User: Which surface of the phage major tail tube protein does this 68-residue minibinder cover?

Target: MAGTYIDICGPILGATVYSDNILVARDCEFELPEIAPATADIQASGTLSLPIIQLIDNMEATIKKIGVDAGLRKMIQFRSQQLEVRFVQQIVKTNGMTTEIGCKAFIRGIPSKIPGLSGKVGEAVEAEAVYNLLKYQLYADGVEQWCVDRTAGVIRIAGVDYAEKMNSLL

Starting binder: SNYPFNYSKKEMREIMQEYIEHAKILYPGKKEREERIKRMEEILAETSMNTPEEELMERMLEVVELHN

The two are predicted to dock like this:
């Protein structure tokens, strides 16, 4: 069999961020967390009773906001926020044609701090908003890639629900 | 200047409760996390609606920092 031919993922062509359905940032840099198994440290409890939400390490998202405006004011509120990061990814197909796919990350998070501001004369001010996440769900082209929701007890990755699977094995 | 938010006392206490709730969900059963959550709960319990507004804001910010 010839080697696998896959489309080539190209650059991000645009990004927007909403908080509680309010547009707060455009064309911002963002960092979405990895989803990693938690490092087990149960020695403090002495009792093996692991809620499924402990299977995933803490997740953190970062949004580098440009400008001090009403969007920033919304982003730094010390409240749980429903964040939506929308971005468009270019795909270069094996035949050389290009297309775009829409990606959406749905995040429920709470600010970890009030970000510092950085700036230089002649440049826009930057603020790095950081959130601790209770939920992180990603769609690419309408297809769910993963969903980790600590309040709902969901760990679904590539269509496999690890919370349900783990419970069935206990 | 002042803090960047104009929270009422009720809102500041609600924020503290919300951060405590999130902390309990993030890493239940971890000893380090349990100690921080206990401290956050102690801070909230040491406040009331009679706590001066500036002091309540300082306590709220302390809870936010401990959540991390």
């Amino acid at each position: 069999m010839a080697g696998t031919y896959i489309d080539i993922c190209g650059p991000i062509l645009g990004a927007t961020v909403y908080s509680d359905n309010i547009l707060v940032a455009r064309d911002c840099e963002f960092e979405l967390p990895e989803i990693a198994p938690a490092t087990a440290d149960i020695q403090a409890s002495g009792t093996l009773s692991l809620p499924i939400i402990q299977l995933i390490d803490n997740m953190e998202a970062t949004i580098k906001k440009i400008g001090v405006d009403a969007g920033l004011r919304k982003m730094i509120q010390f409240r749980s926020q429903q964040l939506e990061v929308r971005f468009v990814q270019q795909i270069v197909k094996t035949n050389g044609m290009t297309t775009e796919i829409g990606c959406k990350a749905f995040i429920r998070g709470i600010p970890s701090k009030i970000p510092g501001l950085s700036g230089k004369v002649g440049e826009a001010v930057e603020a790095e908003a950081v959130y601790n996440l209770l939920k992180y769900q990603l769609y690419a082209d309408g297809v769910e890639q993963w969903c980790v929701d600590r309040t709902a007890g969901v760990i679904r990755i590539a269509g496999v629900d690890y919370a349900e699977k783990m419970n069935s094995l206990l | 200047s002042n803090y960047p938010f104009n929270y009422s006392k009720k809102e500041m206490r609600e924020i503290m409760q919300e951060y405590i709730e999130h902390a309990k969900i993030l890493y239940p059963g971890k000893k380090e996390r349990e100690e921080r959550i206990k401290r956050m709960e102690e801070i909230l319990a040491e406040t009331s609606m009679n706590t001066p507004e500036e002091e309540l804001m300082e306590r709220m910010l302390e809870v936010v920092e401990l959540h991390n």

Reply: It covers a hydrophobic patch formed by the target's Ile76, Phe78, Ile110, Ile114 and Leu134, bordered by polar residues such as Gln77, Arg79, Ser80 and Asn132. The binder meets it mainly with its N-terminal loop and its first and third helices. All structures and binding effects here are computed, not measured.

User: In the binder's first helix, His22 rests against target Ile110 and Leu134. Tighter or looser binding after His22Ile?

Reply: Tighter, the prediction says. Isoleucine touches the same residues, and a fully nonpolar side chain probably suits them better than a polar imidazole ring. This variant becomes the parent sequence, the design on which further mutations are made and judged.

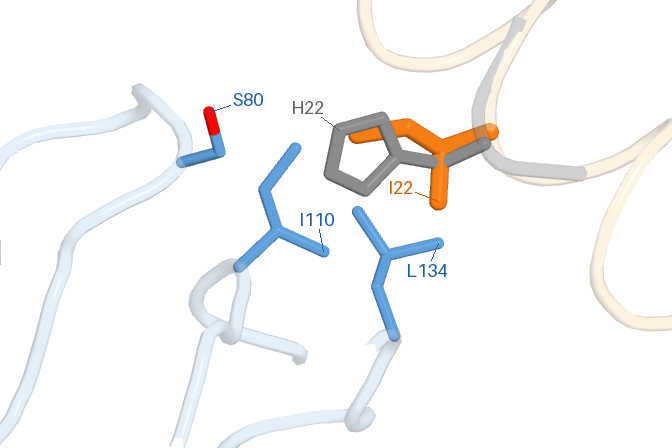
His22Ile, with the old side chain in gray, the new one in orange, and target Ser80, Ile110 and Leu134 in blue. In every panel, a dashed line is a polar contact in that particular model; the text goes by what most predictions agree on, which may be fewer bonds.

User: At the binder's C-terminus, His67 hydrogen-bonds to target Asn132, and Asn68 to the backbone of target Ser112. Tell me if His67Phe with Asn68Gln compromises binding.

Reply: It doesn't; the pair strengthens predicted binding, and both mutations join the parent sequence. Phe67 lies against target Ile110, Ser112 and Asn132, Gln68 meets target Lys113, and binder Tyr27 gains a hydrogen bond to Asn132. Covering more of Ile110 may outweigh the lost hydrogen bonds, though neither mutation can be credited separately.

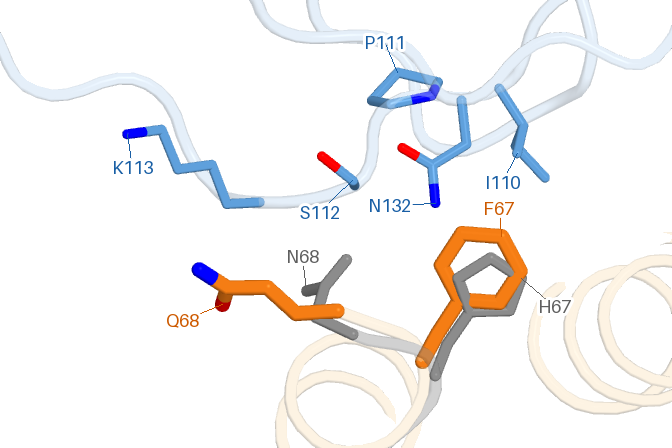
His67Phe and Asn68Gln beside target Ile110, Ser112, Lys113 and Asn132.

User: Val64, in the binder's third helix, touches target Phe78 and Lys113. Could you help me understand how Val64Ile affects recognition of the target?

Reply: Predicted recognition looks essentially the same. Isoleucine keeps the contact with target Phe78 and trades Lys113 for Ile114, so the site seems to accept either branched side chain. The parent sequence keeps valine.

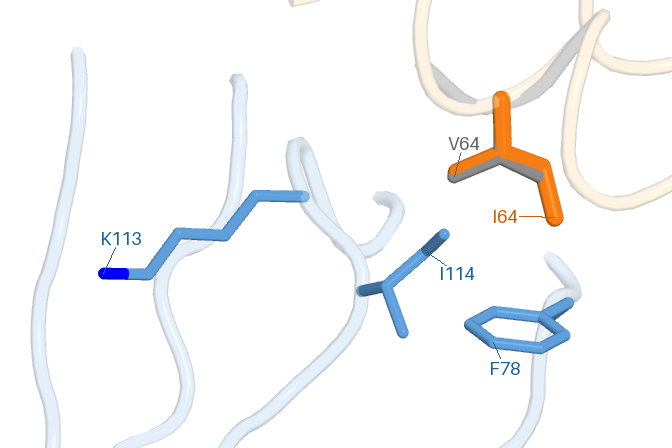
Val64Ile near target Phe78, Lys113 and Ile114, with the old binder overlaid on the new pose.

User: Tyr19, in the binder's first helix, sits against target Phe78, Ile110 and Pro111 and hydrogen-bonds to the Pro111 backbone. Would Tyr19Gly bind any differently from the parent sequence?

Reply: Yes, far more weakly in the prediction, with no reliable bound arrangement, so it is dropped. Glycine removes both ring and hydroxyl, which probably leaves a hollow in the interface and may also destabilise the helix.

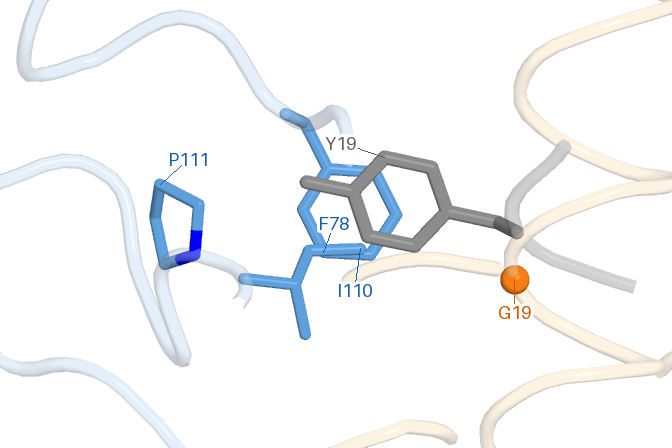
Tyr19Gly with target Phe78, Ile110 and Pro111.

User: Tyr19Ile changes that same tyrosine, and Ile22Tyr changes its helix neighbour, which touches target Ile110 and Leu134. Is complex formation favoured or disfavoured by the pair?

Reply: Strongly disfavoured, as modelled, and the parent sequence stands. The binder cannot be placed with confidence. Isoleucine at 19 cannot supply the tyrosine's hydrogen bond, and tyrosine at 22 may crowd its site, but either or both could be responsible.

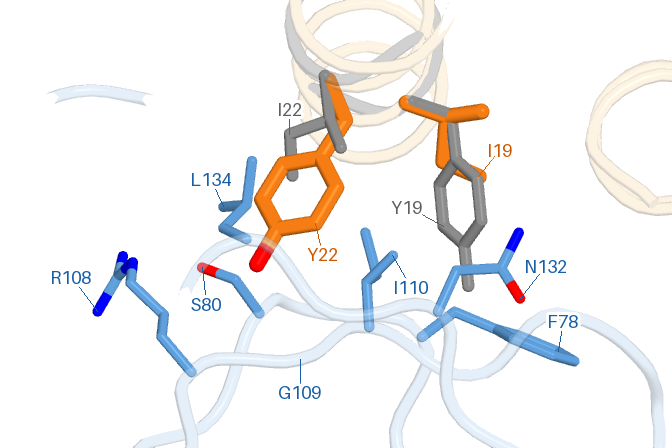
Tyr19Ile and Ile22Tyr overlaid on the parent's pose, near target Phe78, Ile110, Asn132 and Leu134.

User: What do the original residues do in a variant combining Tyr7Phe, Glu18Ile, Leu26Ala and Lys30Arg, and is binding tighter or looser?

Reply: In the binder's loops, Tyr7 hydrogen-bonds to target Gln77 and the Phe78 backbone, and Lys30 forms a salt bridge with target Asp57. In its first helix, Glu18 pairs with target Arg79 and hydrogen-bonds to Ser80, while binder Leu26 touches target Leu134.

Predicted binding is much looser, and nothing is kept. There is no dependable structure to inspect. Losing the hydrogen-bonding groups at 7 and 18 is a plausible cause, though the mutations cannot be separated here.

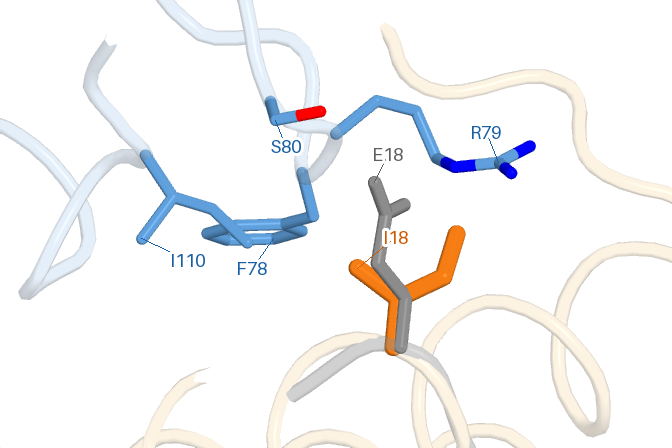
Glu18Ile overlaid on the parent's pose, with target Phe78, Arg79, Ser80 and Ile110.

User: Tell me if Lys30Arg alone compromises binding, given the lysine's salt bridge to target Asp57.

Reply: No, predicted binding is intact and about level with the parent sequence, which keeps lysine. Arginine only grazes target Asp57 and Asn58, so the salt bridge seems to matter little. That points to the other mutations as the source of the previous variant's loss.

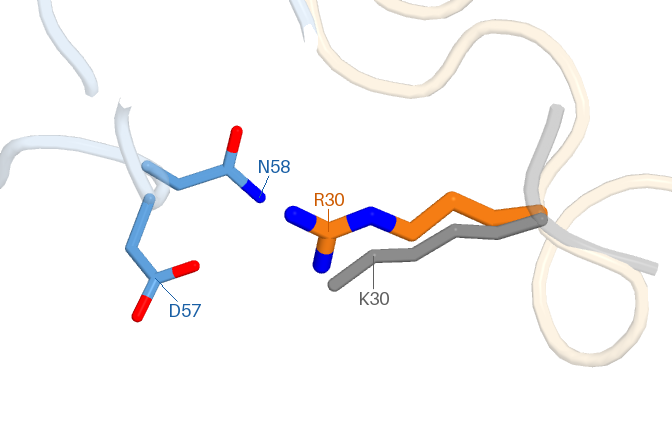
Lys30Arg beside target Asp57 and Asn58.

User: Binder Tyr7 both leans on and hydrogen-bonds to target Gln77 and Phe78. I wonder what Tyr7Asp does to recognition.

Reply: Recognition is predicted to suffer badly, with no trustworthy binding geometry, so tyrosine stays. Aspartate is probably too short to reach the same partners, and it puts a charge where an aromatic ring covers the target's loop.

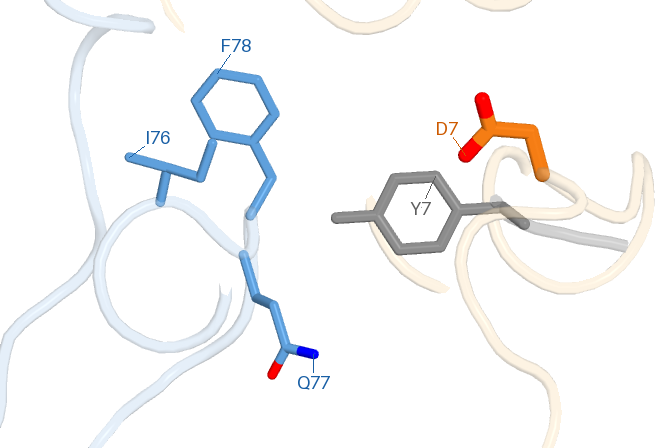
Tyr7Asp with target Ile76, Gln77 and Phe78.

User: Phe5, in the binder's N-terminal loop, touches target Ile76 and Phe78, while binder Glu18 engages target Arg79, Ser80 and Ile110. Would Phe5Gly with Glu18Val bind any differently?

Reply: Yes, it is expected to bind far more weakly, and it is set aside. No convincing complex emerges. Glycine gives up a hydrophobic ring and valine gives up the carboxylate's polar bonds, so both may contribute.

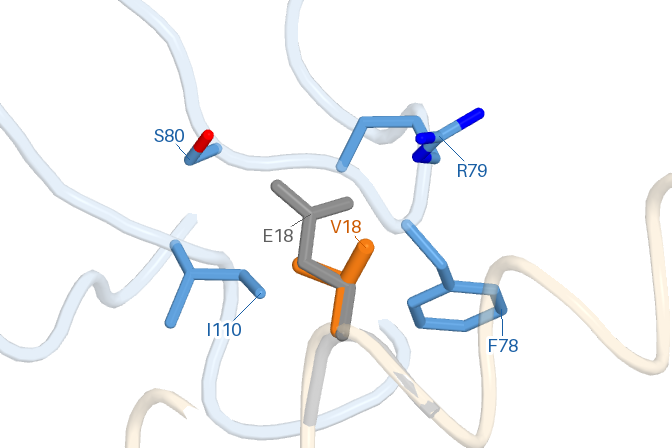
Glu18Val overlaid on the parent's pose, near target Phe78, Arg79, Ser80 and Ile110.

User: Phe5Met replaces that same ring, and Gln68Asn returns the binder's last residue, now against target Lys113, to its starting form. Do they favour or disfavour complex formation?

Reply: They disfavour it in the prediction, so the parent sequence is unchanged. Met5 touches target Ile76 but not Phe78. Asn68 regains its bond to the target Ser112 backbone, while binder Tyr27 loses its bond to target Asn132. Poorer cover of Phe78 may be part of the cost, but the reversion could matter too.

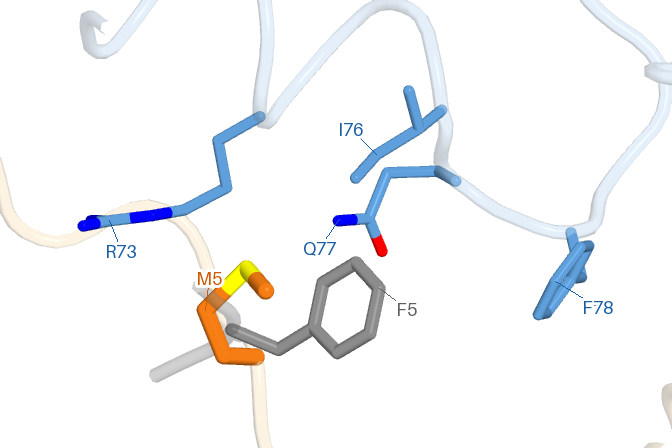
Phe5Met beside target Arg73, Ile76, Gln77 and Phe78.

User: Tighter or looser binding after Phe5Tyr, Ile22Phe, Leu26Gly and Met57His together?

Reply: In the parent sequence, Phe5 meets target Ile76 and Phe78, binder Ile22 and Leu26 share target Leu134, and binder Met57, in the third helix, has no steady target contact. The variant's computed binding is looser, and it is not kept.

Tyr5 shifts to target Arg73 and Gln77, Phe22 spreads over the target strands around Ile110 and Leu134, and the Gly26 backbone hydrogen-bonds to target Arg150. Binder Tyr7 loses its bond to target Gln77. The bulkier ring or the glycine may unsettle the fit, but the contacts single out no cause.

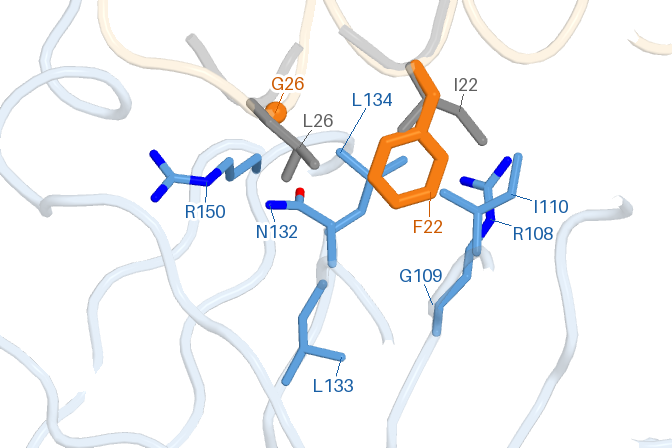
Ile22Phe and Leu26Gly near target Ile110, Asn132, Leu134 and Arg150, with the old binder overlaid on the new pose.

User: Binder Pro4 and Phe5 touch target Ile76, and binder Phe5, Met60 and Val64 touch target Phe78. Tell me if combining Pro4Leu, Phe5Tyr, Met60Leu and Val64Ile compromises binding.

Reply: It doesn't; predicted binding strengthens, and all of them enter the parent sequence. In the loop, Leu4 touches target Ile76 and its backbone hydrogen-bonds to target Gln77. Tyr5 covers target Ile76, Gln77 and Phe78 and bonds to the Ile76 backbone. In the third helix, Leu60 only brushes Phe78, while Ile64 keeps the valine's partners. Binder Glu11 also takes over from Glu18 in the salt bridge to target Arg79.

The loop's new hydrogen bonds are a plausible source of the gain, since Val64Ile alone changes little. Still, Phe5Tyr also appears in the preceding, weaker variant, so no single mutation earns the credit.

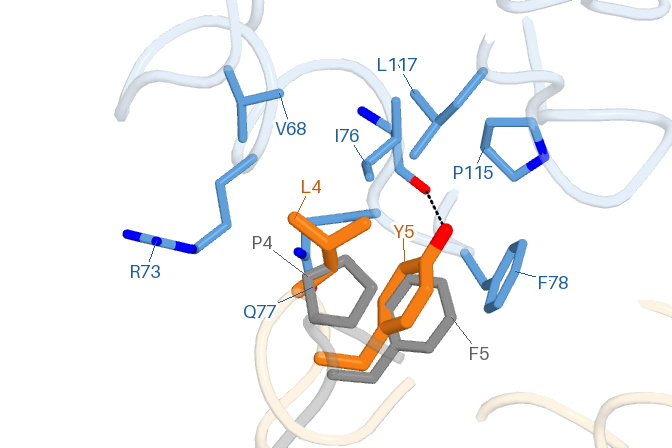
Pro4Leu and Phe5Tyr with target Arg73, Ile76, Gln77 and Phe78.

User: Help me understand the effect of Glu11Tyr, Glu18Thr, Ile25Val and Pro28Ala on recognition.

Reply: Along the binder's first helix, Glu11 pairs with target Arg79, Glu18 bonds to target Ser80, and Ile25 touches target Leu134 and Thr151. Just beyond it, Pro28 meets target Gln54. Modelled recognition suffers greatly, so the parent sequence stands. The binder's placement is uncertain, but removing both carboxylates facing the Arg79 and Ser80 loop is a likely contributor.

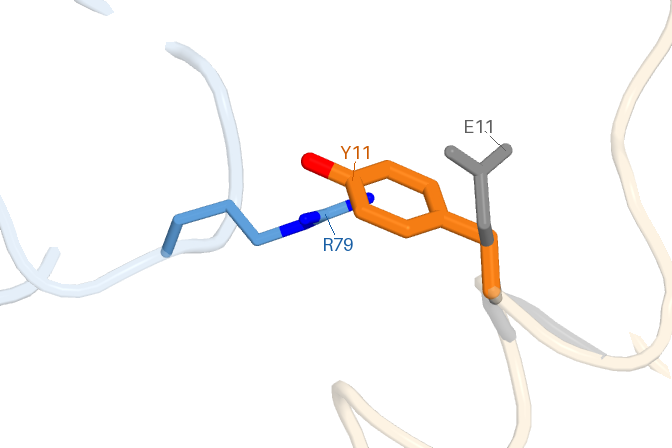
Glu11Tyr overlaid on the parent's pose, beside target Arg79.

User: Binder Tyr19 still contacts target Phe78, Ile110 and Pro111. Would Tyr19Asn leave binding any different?

Reply: Yes, much weaker by prediction, with no settled complex, and tyrosine is retained. Asparagine can form hydrogen bonds, but it probably cannot reach the Pro111 backbone or fill the space between the hydrophobic side chains.

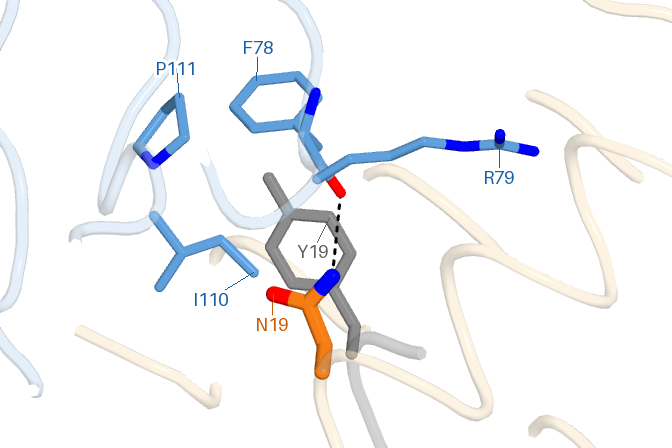
Tyr19Asn with target Phe78, Arg79, Ile110 and Pro111.

User: Binder Glu18 now touches target Ile110 and hydrogen-bonds to the side chain and backbone of target Ser80. Is complex formation favoured or disfavoured by Glu18Met?

Reply: Heavily disfavoured in the prediction, so glutamate stays. No reliable docking results. Methionine offers similar length without the carboxylate, which suggests that the bonds to Ser80 matter even without the Arg79 salt bridge. This also fits the losses in the variants carrying isoleucine, valine or threonine here.

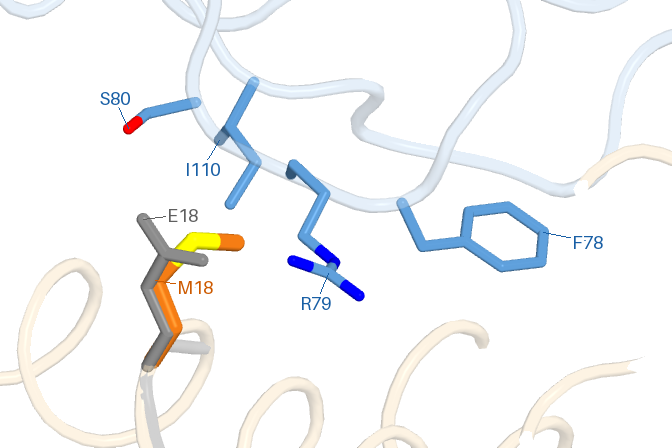
Glu18Met overlaid on the parent's pose, with target Phe78, Arg79, Ser80 and Ile110.

User: Tighter or looser after Tyr19Met, Ile25His, Pro28Leu and Phe67Asn?

Reply: Binder Tyr19 and Phe67 both lie against target Ile110, Ile25 against target Leu134 and Thr151, and Pro28 against target Gln54. Binding is computed to be far looser, and the variant is dropped. Its new contacts cannot be read reliably. Losing Tyr19 could be enough, judging from its other replacements, though polar residues at 25 and 67 may add to the damage.

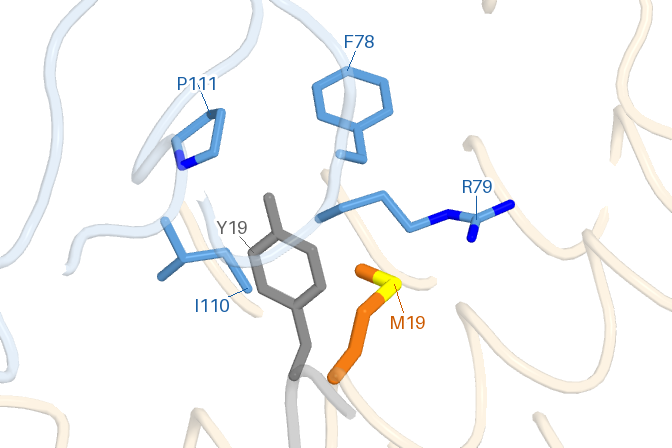
Tyr19Met overlaid on the parent's pose, near target Phe78, Arg79, Ile110 and Pro111.

User: Which design comes out best overall?

Reply: The current parent sequence: SNYLYNYSKKEMREIMQEYIEIAKILYPGKKEREERIKRMEEILAETSMNTPEEELMERLLEVIELFQ

It carries Pro4Leu, Phe5Tyr, His22Ile, Met60Leu, Val64Ile, His67Phe and Asn68Gln, and its predicted binding is far better than the starting binder's.

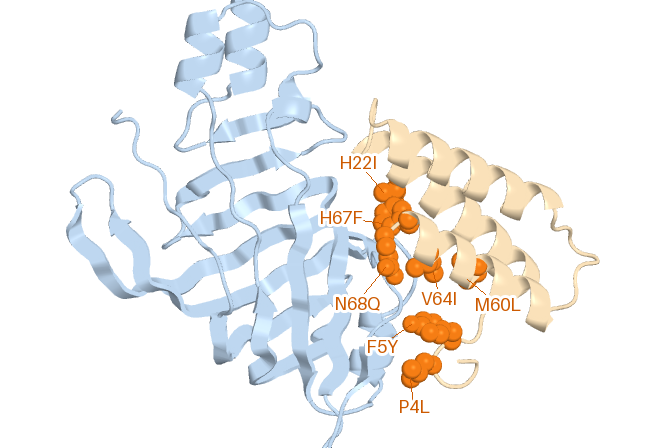
The whole final complex, with the target pale blue, the binder pale orange, and side chains that differ from the start as orange spheres.

User: What does this target want from a binder?

Reply: The predictions favour hydrophobic cover over target Phe78, Ile110 and Leu134, anchored by hydrogen bonds to the target's backbone. The clearest needs on the binder are Tyr7, bonding to target Gln77 and Phe78; Glu18, bonding to target Ser80; and Tyr19, spanning target Phe78 and Ile110 while bonding to Pro111.

They also favour isoleucine over histidine at binder position 22. Phe67 with Gln68, and Leu4 with Tyr5, are supported only as parts of combinations. Position 64 accepts valine or isoleucine, and position 30 lysine or arginine.

The predictions argue against shrinking the tyrosines at 7 and 19 or making position 18 nonpolar. Aromatic rings at 22 and small residues at 26 also deserve caution, though they appear only alongside other mutations.